The starting design was a nanobody directed at an AraC effector-binding domain-containing protein from Aphanomyces invadans.

Target sequence: MAKRLAYTITHAPQRLIAGLQTRATIGPCAAIHELWHQFCSNVGAKQSYGVCYDFMDGVYTYLAGLDVKVGEPLPDGWVSIAVPEQSFAVFEHNGDLSTISNTWSAIVDSDDGIKSIEGEAWDHSAPTLEVFPSNFKNGGGPVTIWIPLVPKAT

Starting nanobody: QVQLQESGGGLVQAGGSLRLSCAKSGRTDGINLVGWFRQAPGKEREFVAAIRLSSGSTNYADSVKGRFTILRDKGMNTAYLQMNSLEPEDTAVYYCAATRLPYFYPGTKPFWGQGTQVTVSS

Co-folded model of the target and the binder:
């Protein structure tokens, strides 16, 4: 049987993420692939992030990055983004990374996804994350998709 | 369920114009963002233009700014892509997309039309 979409609700502190970014659009995106090819030598065994923000209809900014400390000097060309303290719905991506769009689609469309969350809704004003765990290239665990939440209006 | 029907594609000489239409029908309440994407042979699908139906505000890919205009009708059931000063590089299948989400989010599946072929000859 196909595995059901699973998630947890997690409250996370503000984090500062820095790295390289590009403008991207929905669907397969060579710019994102090239971005990770350029960035991946910085990752090593660390947890890394694809941060999606600054949405403008059919385009958005994708940042490939790492946790950094406030005031930490950054390599040339790096940009930082503050991800606010917030509750997130954290969805696991099961399967090969090339199929991550299926998990995104299930989050939106399935009864097990964002629709199943009571009391909170997707905060469309905040960044969404793809989180690549420590040692991801060495089987360190599944990629997760973090959807920022805000209380539903009553 | 939402159905999108594109029309207006065809063969045109470089420098010419075409107007594509995207008619939406079915359960269309809540749809506020409509866009056009295109896919040339051997290339990834790319964003072309989008319009917010409520406000009329528009956004365009840099490659088409000044040449293409996205429009809506008064009834908000049809969006148009007016394509002027067409170049051979504009040759592609053009797809209409619509979503109830505030944006076309990465990896999500908007409602898609079937696509209409535009071919620009030199």
């Amino acid at each position: 049987m196909a595995k059901r979409l699973a998630y947890t609700i997690t409250h996370a502190p503000q984090r500062l993420i820095a790295g390289l970014q590009t403008r991207a659009t929905i669907g397969p995106c060579a710019a994102i692939h090239e971005l990770w090819h350029q960035f991946c030598s910085n990752v090593g065994a660390k947890q890394s992030y694809g941060v999606c923000y600054d949405f403008m209809d059919g385009v958005y900014t994708y940042l490939a990055g790492l946790d950094v400390k406030v005031g930490e000097p950054l390599p040339d060309g790096w940009v930082s983004i503050a991800v606010p303290e917030q509750s997130f719905a954290v969805f696991e991506h099961n399967g090969d990374l090339s199929t991550i769009s299926n998990t995104w689609s299930a989050i939106v469309d399935s009864d097990d996804g964002i629709k199943s969350i009571e009391g909170e809704a997707w905060d469309h004003s905040a960044p969404t994350l793809e989180v690549f765990p420590s040692n991801f290239k060495n089987g360190g665990g599944p990629v997760t998709i973090w959807i920022p939440l805000v209380p539903k209006a009553t | 369920q939402v159905q999108l029907q594109e029309s207006g594609g065809g063969l045109v000489q470089a420098g010419g114009s075409l107007r594509l239409s995207c008619a939406k029908s079915g359960r269309t309440d809540g749809i506020n963002l409509v866009g056009w994407f295109r896919q040339a042979p051997g290339k990834e699908r790319e964003f072309v233009a989008a319009i917010r139906l409520s406000s009329g505000s528009t956004n365009y890919a840099d490659s088409v700014k000044g040449r293409f205009t996205i429009l809506r009708d008064k009834g908000m059931n049809t969006a148009y892509l007016q394509m002027n000063s067409l170049e051979p590089e504009d040759t592609a299948v053009y797809y209409c997309a619509a979503t109830r989400l505030p944006y076309f989010y990465p990896g999500t599946k908007p409602f898609w039309g079937q696509g209409t072929q535009v071919t620009v000859s030199s």

All structures and effects on binding described here were computed, not measured. Residues are numbered sequentially along each chain, not by an antibody scheme.

The nanobody's CDR3 lay across a largely hydrophobic surface that included the target's I26, F55, Y60, W104, V108 and W122. Binder residues from CDR1 and CDR2 gathered around the target's D57, while the framework rested against the target's T25 to A30. Substitutions below always refer to the binder.

## Mutant 1: L101T/F104H

In CDR3, L101 had packed against the target's V108, and F104 against its I26 and G58, with a backbone hydrogen bond to D57. Predicted affinity was higher, and the mutant became the best design so far.

The pose shifted. T101 only grazed V108, while H104 met the target's F55, G58, V59 and Y60 and hydrogen-bonded to the backbone of M56 and G58. Histidine offers polar atoms on a flat ring, which may suit this loop, but neither substitution can be credited separately.

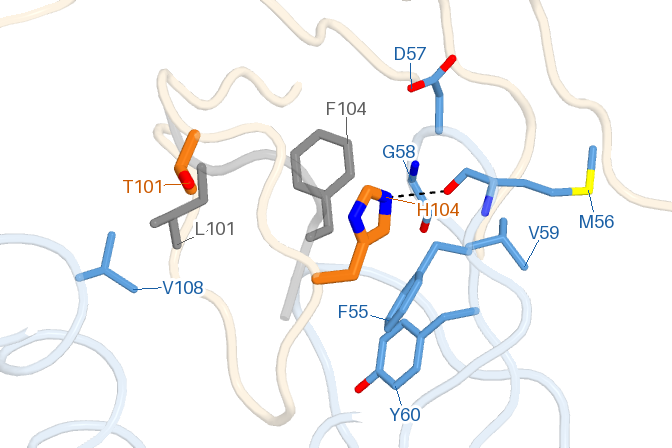
L101T/F104H near target F55 to Y60 and V108, with the old binder laid onto the new pose, old side chains gray, new ones orange and target residues blue. Throughout, dashed lines are the polar contacts of just the one model drawn; some don't hold up in repeat predictions, and the text doesn't count them.

## Mutant 2: N59F/G107K

N59 in CDR2 had touched the target's M56 and hydrogen-bonded to the D57 backbone; G107 in CDR3 had brushed target S101. The pair was predicted to be strongly deleterious. No reliable pose emerged. Phenylalanine cannot make side-chain hydrogen bonds, and lysine needs far more room than glycine, so either could be responsible.

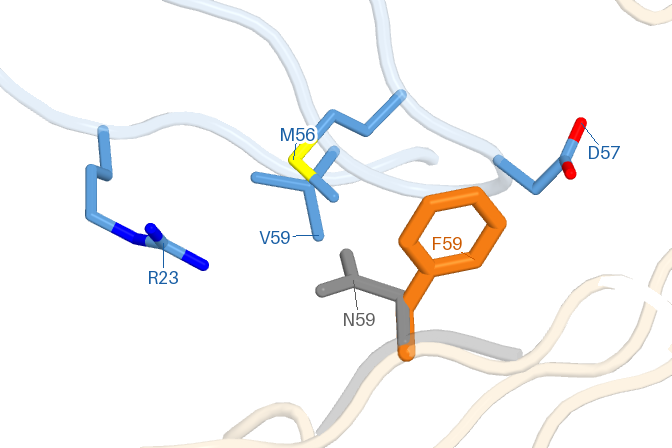
N59F overlaid on the earlier pose, beside target R23, M56, D57 and V59.

## Mutant 3: P106W

P106 in CDR3 had nestled among the target's I32, C52, Y62 and W104. With tryptophan there, predicted affinity was much lower, and the binder could not be placed with confidence. The large ring probably did not fit, and proline's restraint on the loop was also gone.

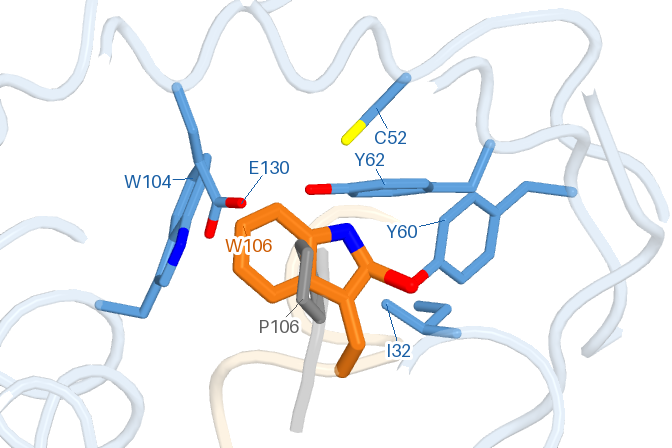
P106W with target I32, C52, Y60, Y62, W104 and E130.

## Mutant 4: L33S/Y103W

L33 in CDR1 had leaned on the target's D57, and Y103 in CDR3 on its W122 and H124. Predicted affinity fell sharply, leaving the pose uncertain. Serine may have covered too little, or tryptophan may have been too bulky.

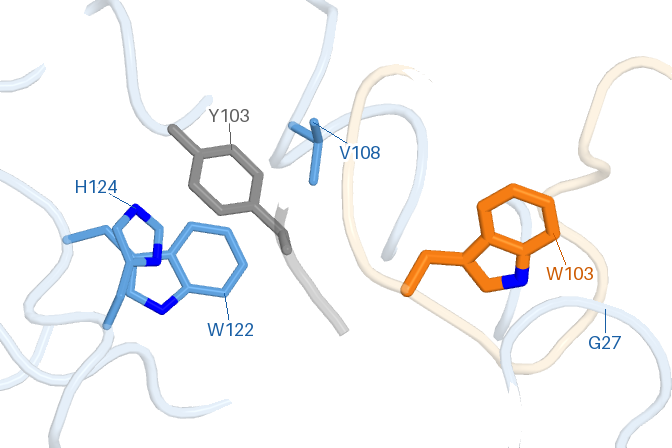
Y103W overlaid on the earlier pose, near target G27, V108, W122 and H124.

## Mutant 5: R52Y/P106F

R52 in CDR2 had formed a salt bridge with the target's D57, while P106 occupied the pocket beside target W104. These substitutions were predicted to be highly deleterious, and no dependable structure resulted. Lost charge pairing and a crowded pocket are both plausible causes.

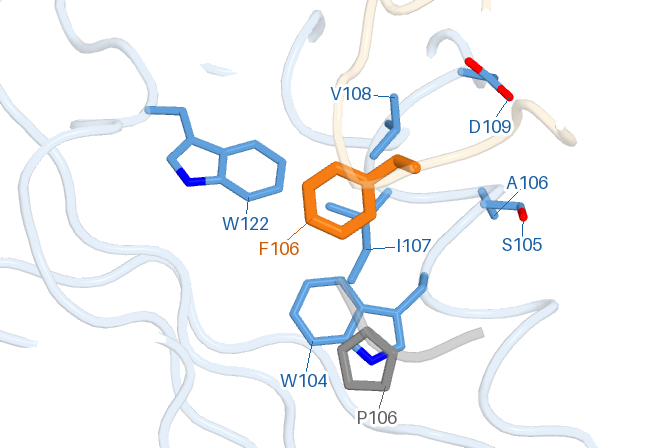
P106F overlaid on the earlier pose, near target W104 to D109 and W122.

## Mutant 6: A50G/Y103I

A50 in CDR2 had touched the target's D57, and Y103 had rested on its W122 and H124. The mutant had far lower predicted affinity and no convincing placement. Removing a methyl group at one site and an aromatic ring at the other may have loosened the packing.

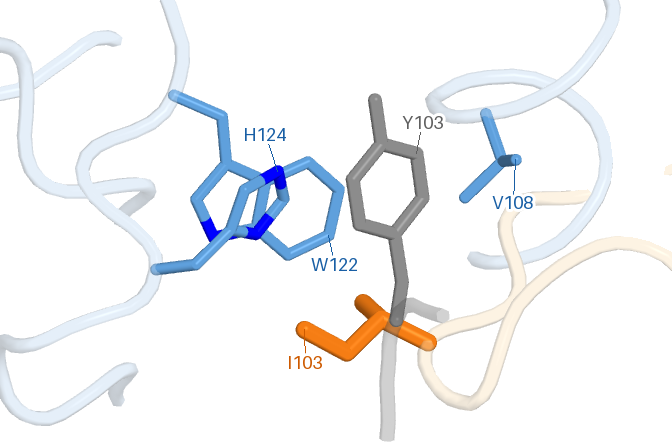
Y103I overlaid on the earlier pose, near target V108, W122 and H124.

## Mutant 7: Y105I

Y105 in CDR3 had lain against the target's W104 and V108. Isoleucine was predicted to be strongly deleterious, and the complex was not confidently modelled. Hydrophobicity alone was apparently insufficient, since a branched chain cannot reproduce tyrosine's broad face or its hydroxyl.

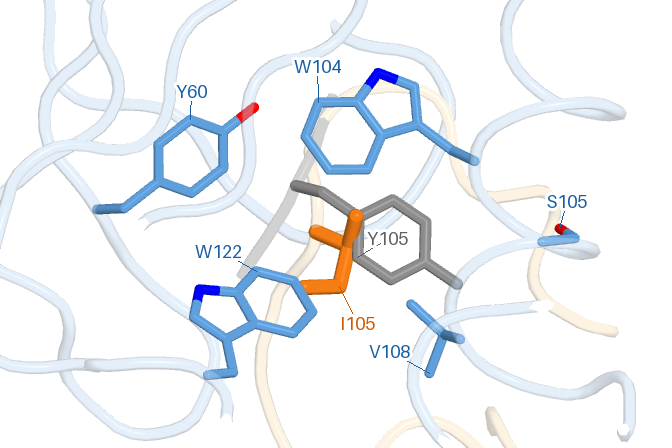
Y105I with target Y60, W104, S105, V108 and W122.

## Mutant 8: Y103R

This time Y103, the neighbour of target W122 and H124, was replaced alone. Predicted affinity was lower, with an unresolved pose. A flexible, charged chain may fit those rings less well than tyrosine, a preference consistent with the earlier mutants carrying tryptophan or isoleucine here.

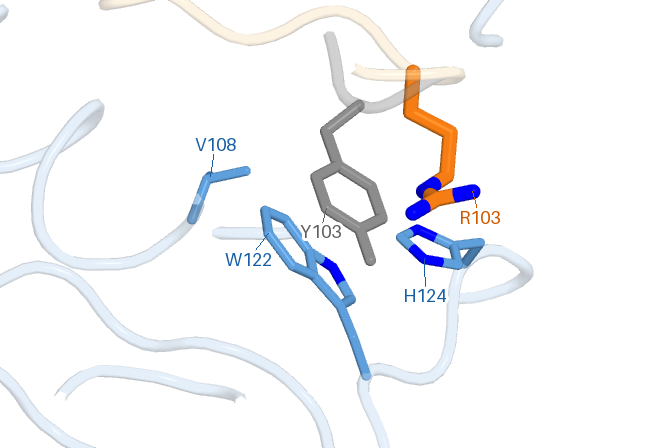
Y103R with target V108, W122 and H124.

## Mutant 9: T108Q

T108 in CDR3 had contacted the target's I26 and made a backbone-to-backbone hydrogen bond with G27. Predicted affinity rose markedly, making this the best design so far.

Q108 kept the same contacts, while binder K109 lost a hydrogen bond to target N102, so the contacts do not explain the gain. Possibly a side chain without threonine's beta branch eased the local backbone.

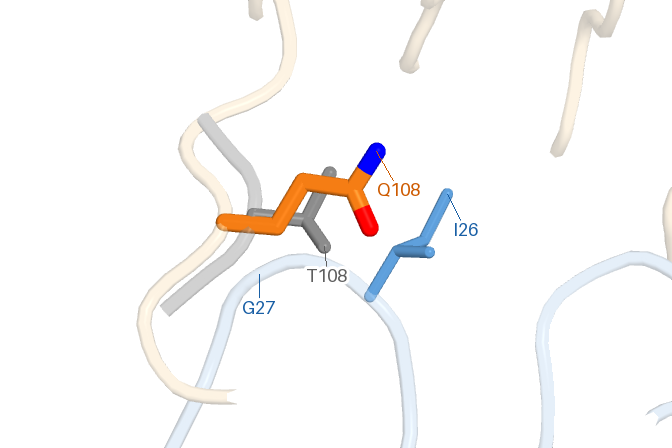
T108Q with target I26 and G27.

## Mutant 10: H104Y

H104 had sat among the target's I26, F55, G58 and Y60, hydrogen-bonding to the backbone of M56 and G58. Tyrosine was predicted to be deleterious.

Y104 kept that packing and reached D57, but lost the bond to M56; nearby contacts also rearranged. Histidine's smaller ring, with its nitrogens, seems better matched to this backbone than tyrosine or the original phenylalanine.

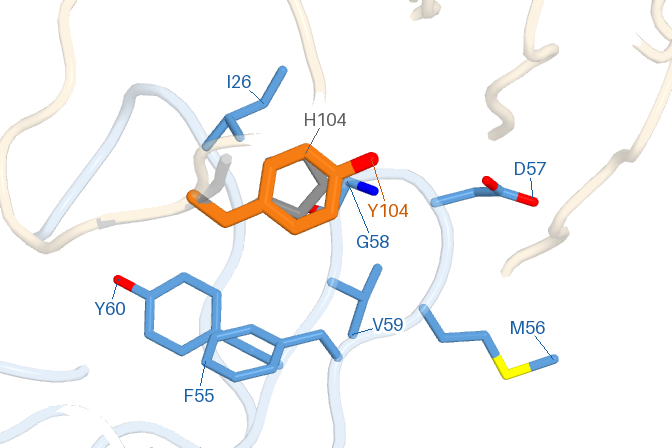
H104Y with target I26 and F55 to Y60.

## Mutant 11: L33P/P102G

L33 had packed against the target's D57, whereas P102 in CDR3 had only skimmed its H124. A large drop in predicted affinity followed, without a trustworthy pose. Adding proline to one loop and removing it from another could have distorted either.

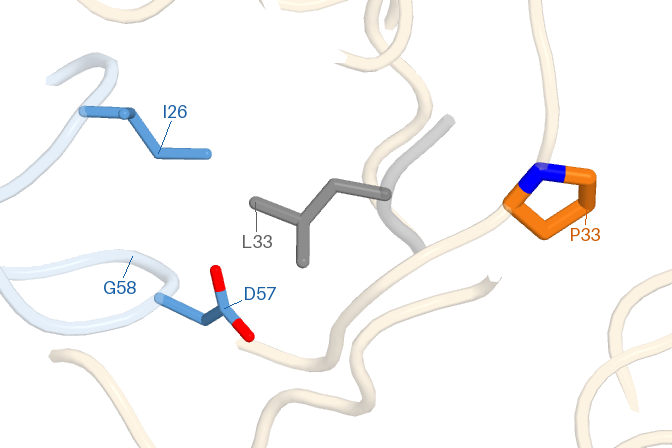
L33P overlaid on the earlier pose, near target I26, D57 and G58.

## Mutant 12: L33I/R52A

L33 and R52 had both met the target's D57, the arginine through a salt bridge. Together the substitutions were predicted to be very deleterious.

I33 still packed there, but A52 scarcely reached D57, and framework R45 lost contact with target P28. The missing salt bridge is the likeliest cause, as it may have been with R52Y, although arginine was never replaced alone.

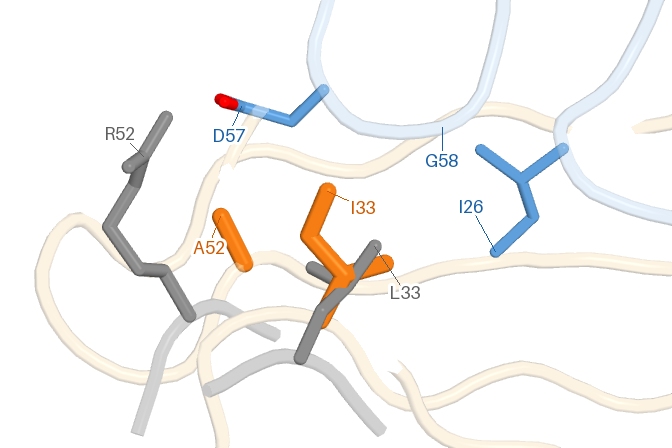
L33I/R52A with target I26, D57 and G58.

## Mutant 13: N32Y

N32 in CDR1 had made no consistent contact with the target. Tyrosine was predicted to be beneficial, and the mutant became the best design so far.

Y32 touched the target's D57 only lightly, and binder S57 lost its hydrogen bond to that residue. These changes offer no clear explanation for the improvement.

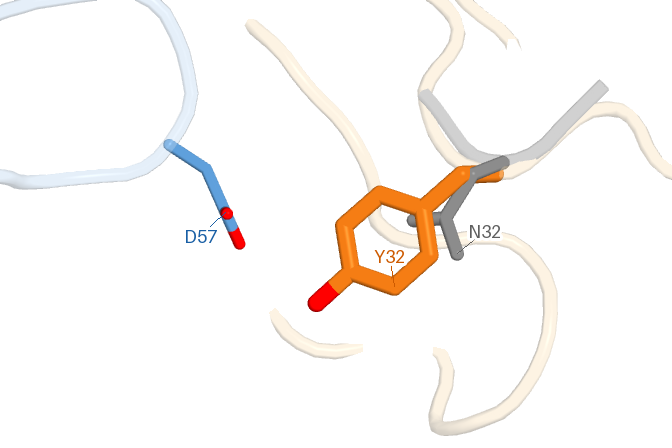
N32Y with target D57.

## Mutant 14: T101L/P106T

T101 had by now settled against the target's V108, and P106 still lay among its I32, C52, Y62 and W104. Predicted affinity was much lower, and the binding mode was uncertain. Threonine is small, so the pocket may need proline's shape as well as its size, but the restored leucine could also have contributed.

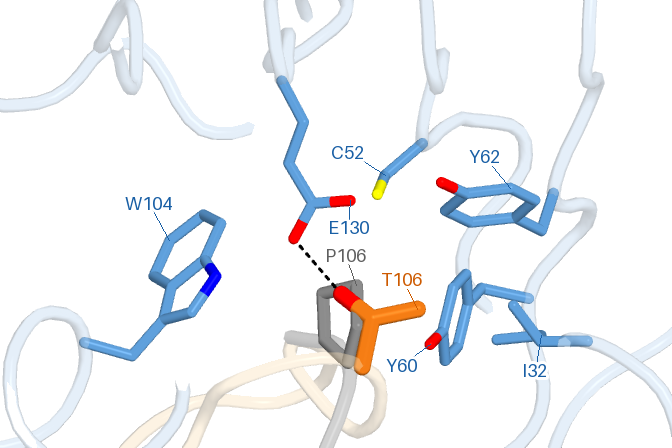
P106T with target I32, C52, Y60, Y62, W104 and E130.

## Mutant 15: N59D

N59 had contacted the target's M56 and hydrogen-bonded to the D57 backbone. Despite its similar shape, aspartate was predicted to be strongly deleterious.

D59 preserved those contacts but brought a negative charge close to D57, making repulsion the probable reason. Elsewhere, binder Y105 gained a hydrogen bond to target S105, and R45 left target P28.

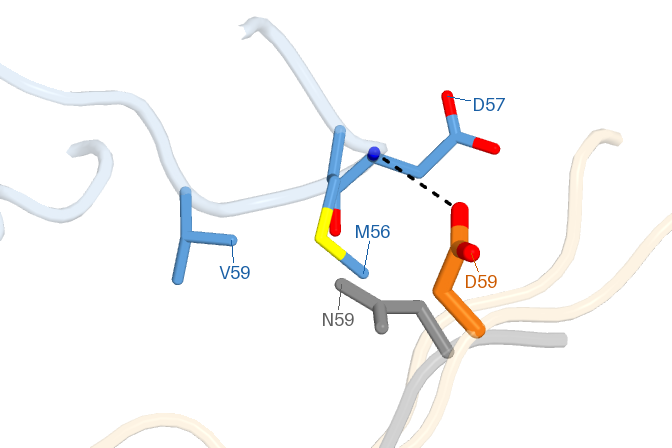
N59D with target M56, D57 and V59.

## Mutant 16: Y105I

In the best design so far, Y105 packed against the target's W104, S105 and V108, with a backbone hydrogen bond to Y60. Isoleucine again gave far lower predicted affinity and no credible pose. The intervening substitutions had apparently not relieved the need for tyrosine's ring.

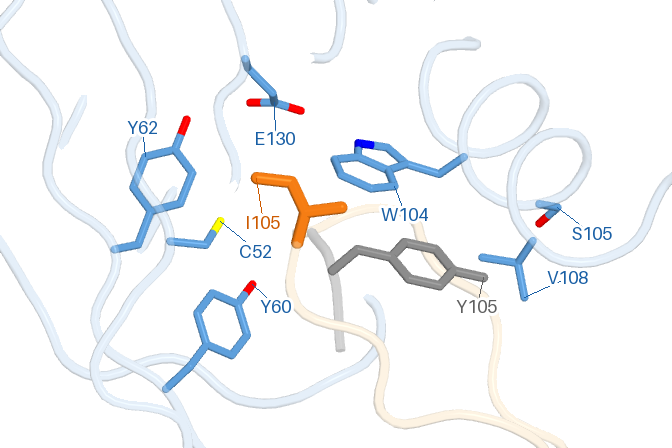
Y105I with target C52, Y60, Y62, W104, S105, V108 and E130.

## The final design and the target's preferences

The best design overall was mutant 13, carrying N32Y/L101T/F104H/T108Q. Its interface was confidently modelled, and its predicted affinity was much higher than at the start.

Final nanobody: QVQLQESGGGLVQAGGSLRLSCAKSGRTDGIYLVGWFRQAPGKEREFVAAIRLSSGSTNYADSVKGRFTILRDKGMNTAYLQMNSLEPEDTAVYYCAATRTPYHYPGQKPFWGQGTQVTVSS

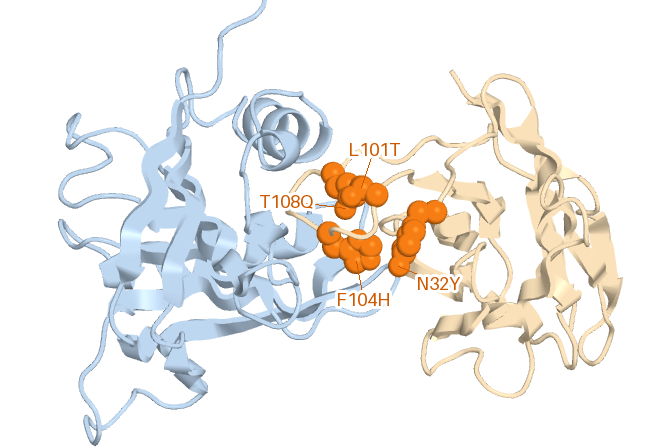
The final complex, with the target pale blue, the binder pale orange and side chains differing from the start as orange spheres.

The predictions favored a closely fitted CDR3: tyrosine at 103 against the target's W122 and H124, histidine at 104 bonding to its M56 and G58 backbone, tyrosine at 105 against its W104 and V108, and compact proline at 106 in the adjoining pocket. Around the target's D57 they favored neutral, polar N59 and, on less direct evidence, positive R52 and L33.

Q108 and Y32 helped for reasons the contacts left unclear, and T101 was gained only together with H104. Framework F37, E44, R45, F47 and W112 completed the interface but were never varied. The predictions argued against bulk at binder positions 104 and 106, loss of the rings at 103 and 105, and negative charge beside the target's D57.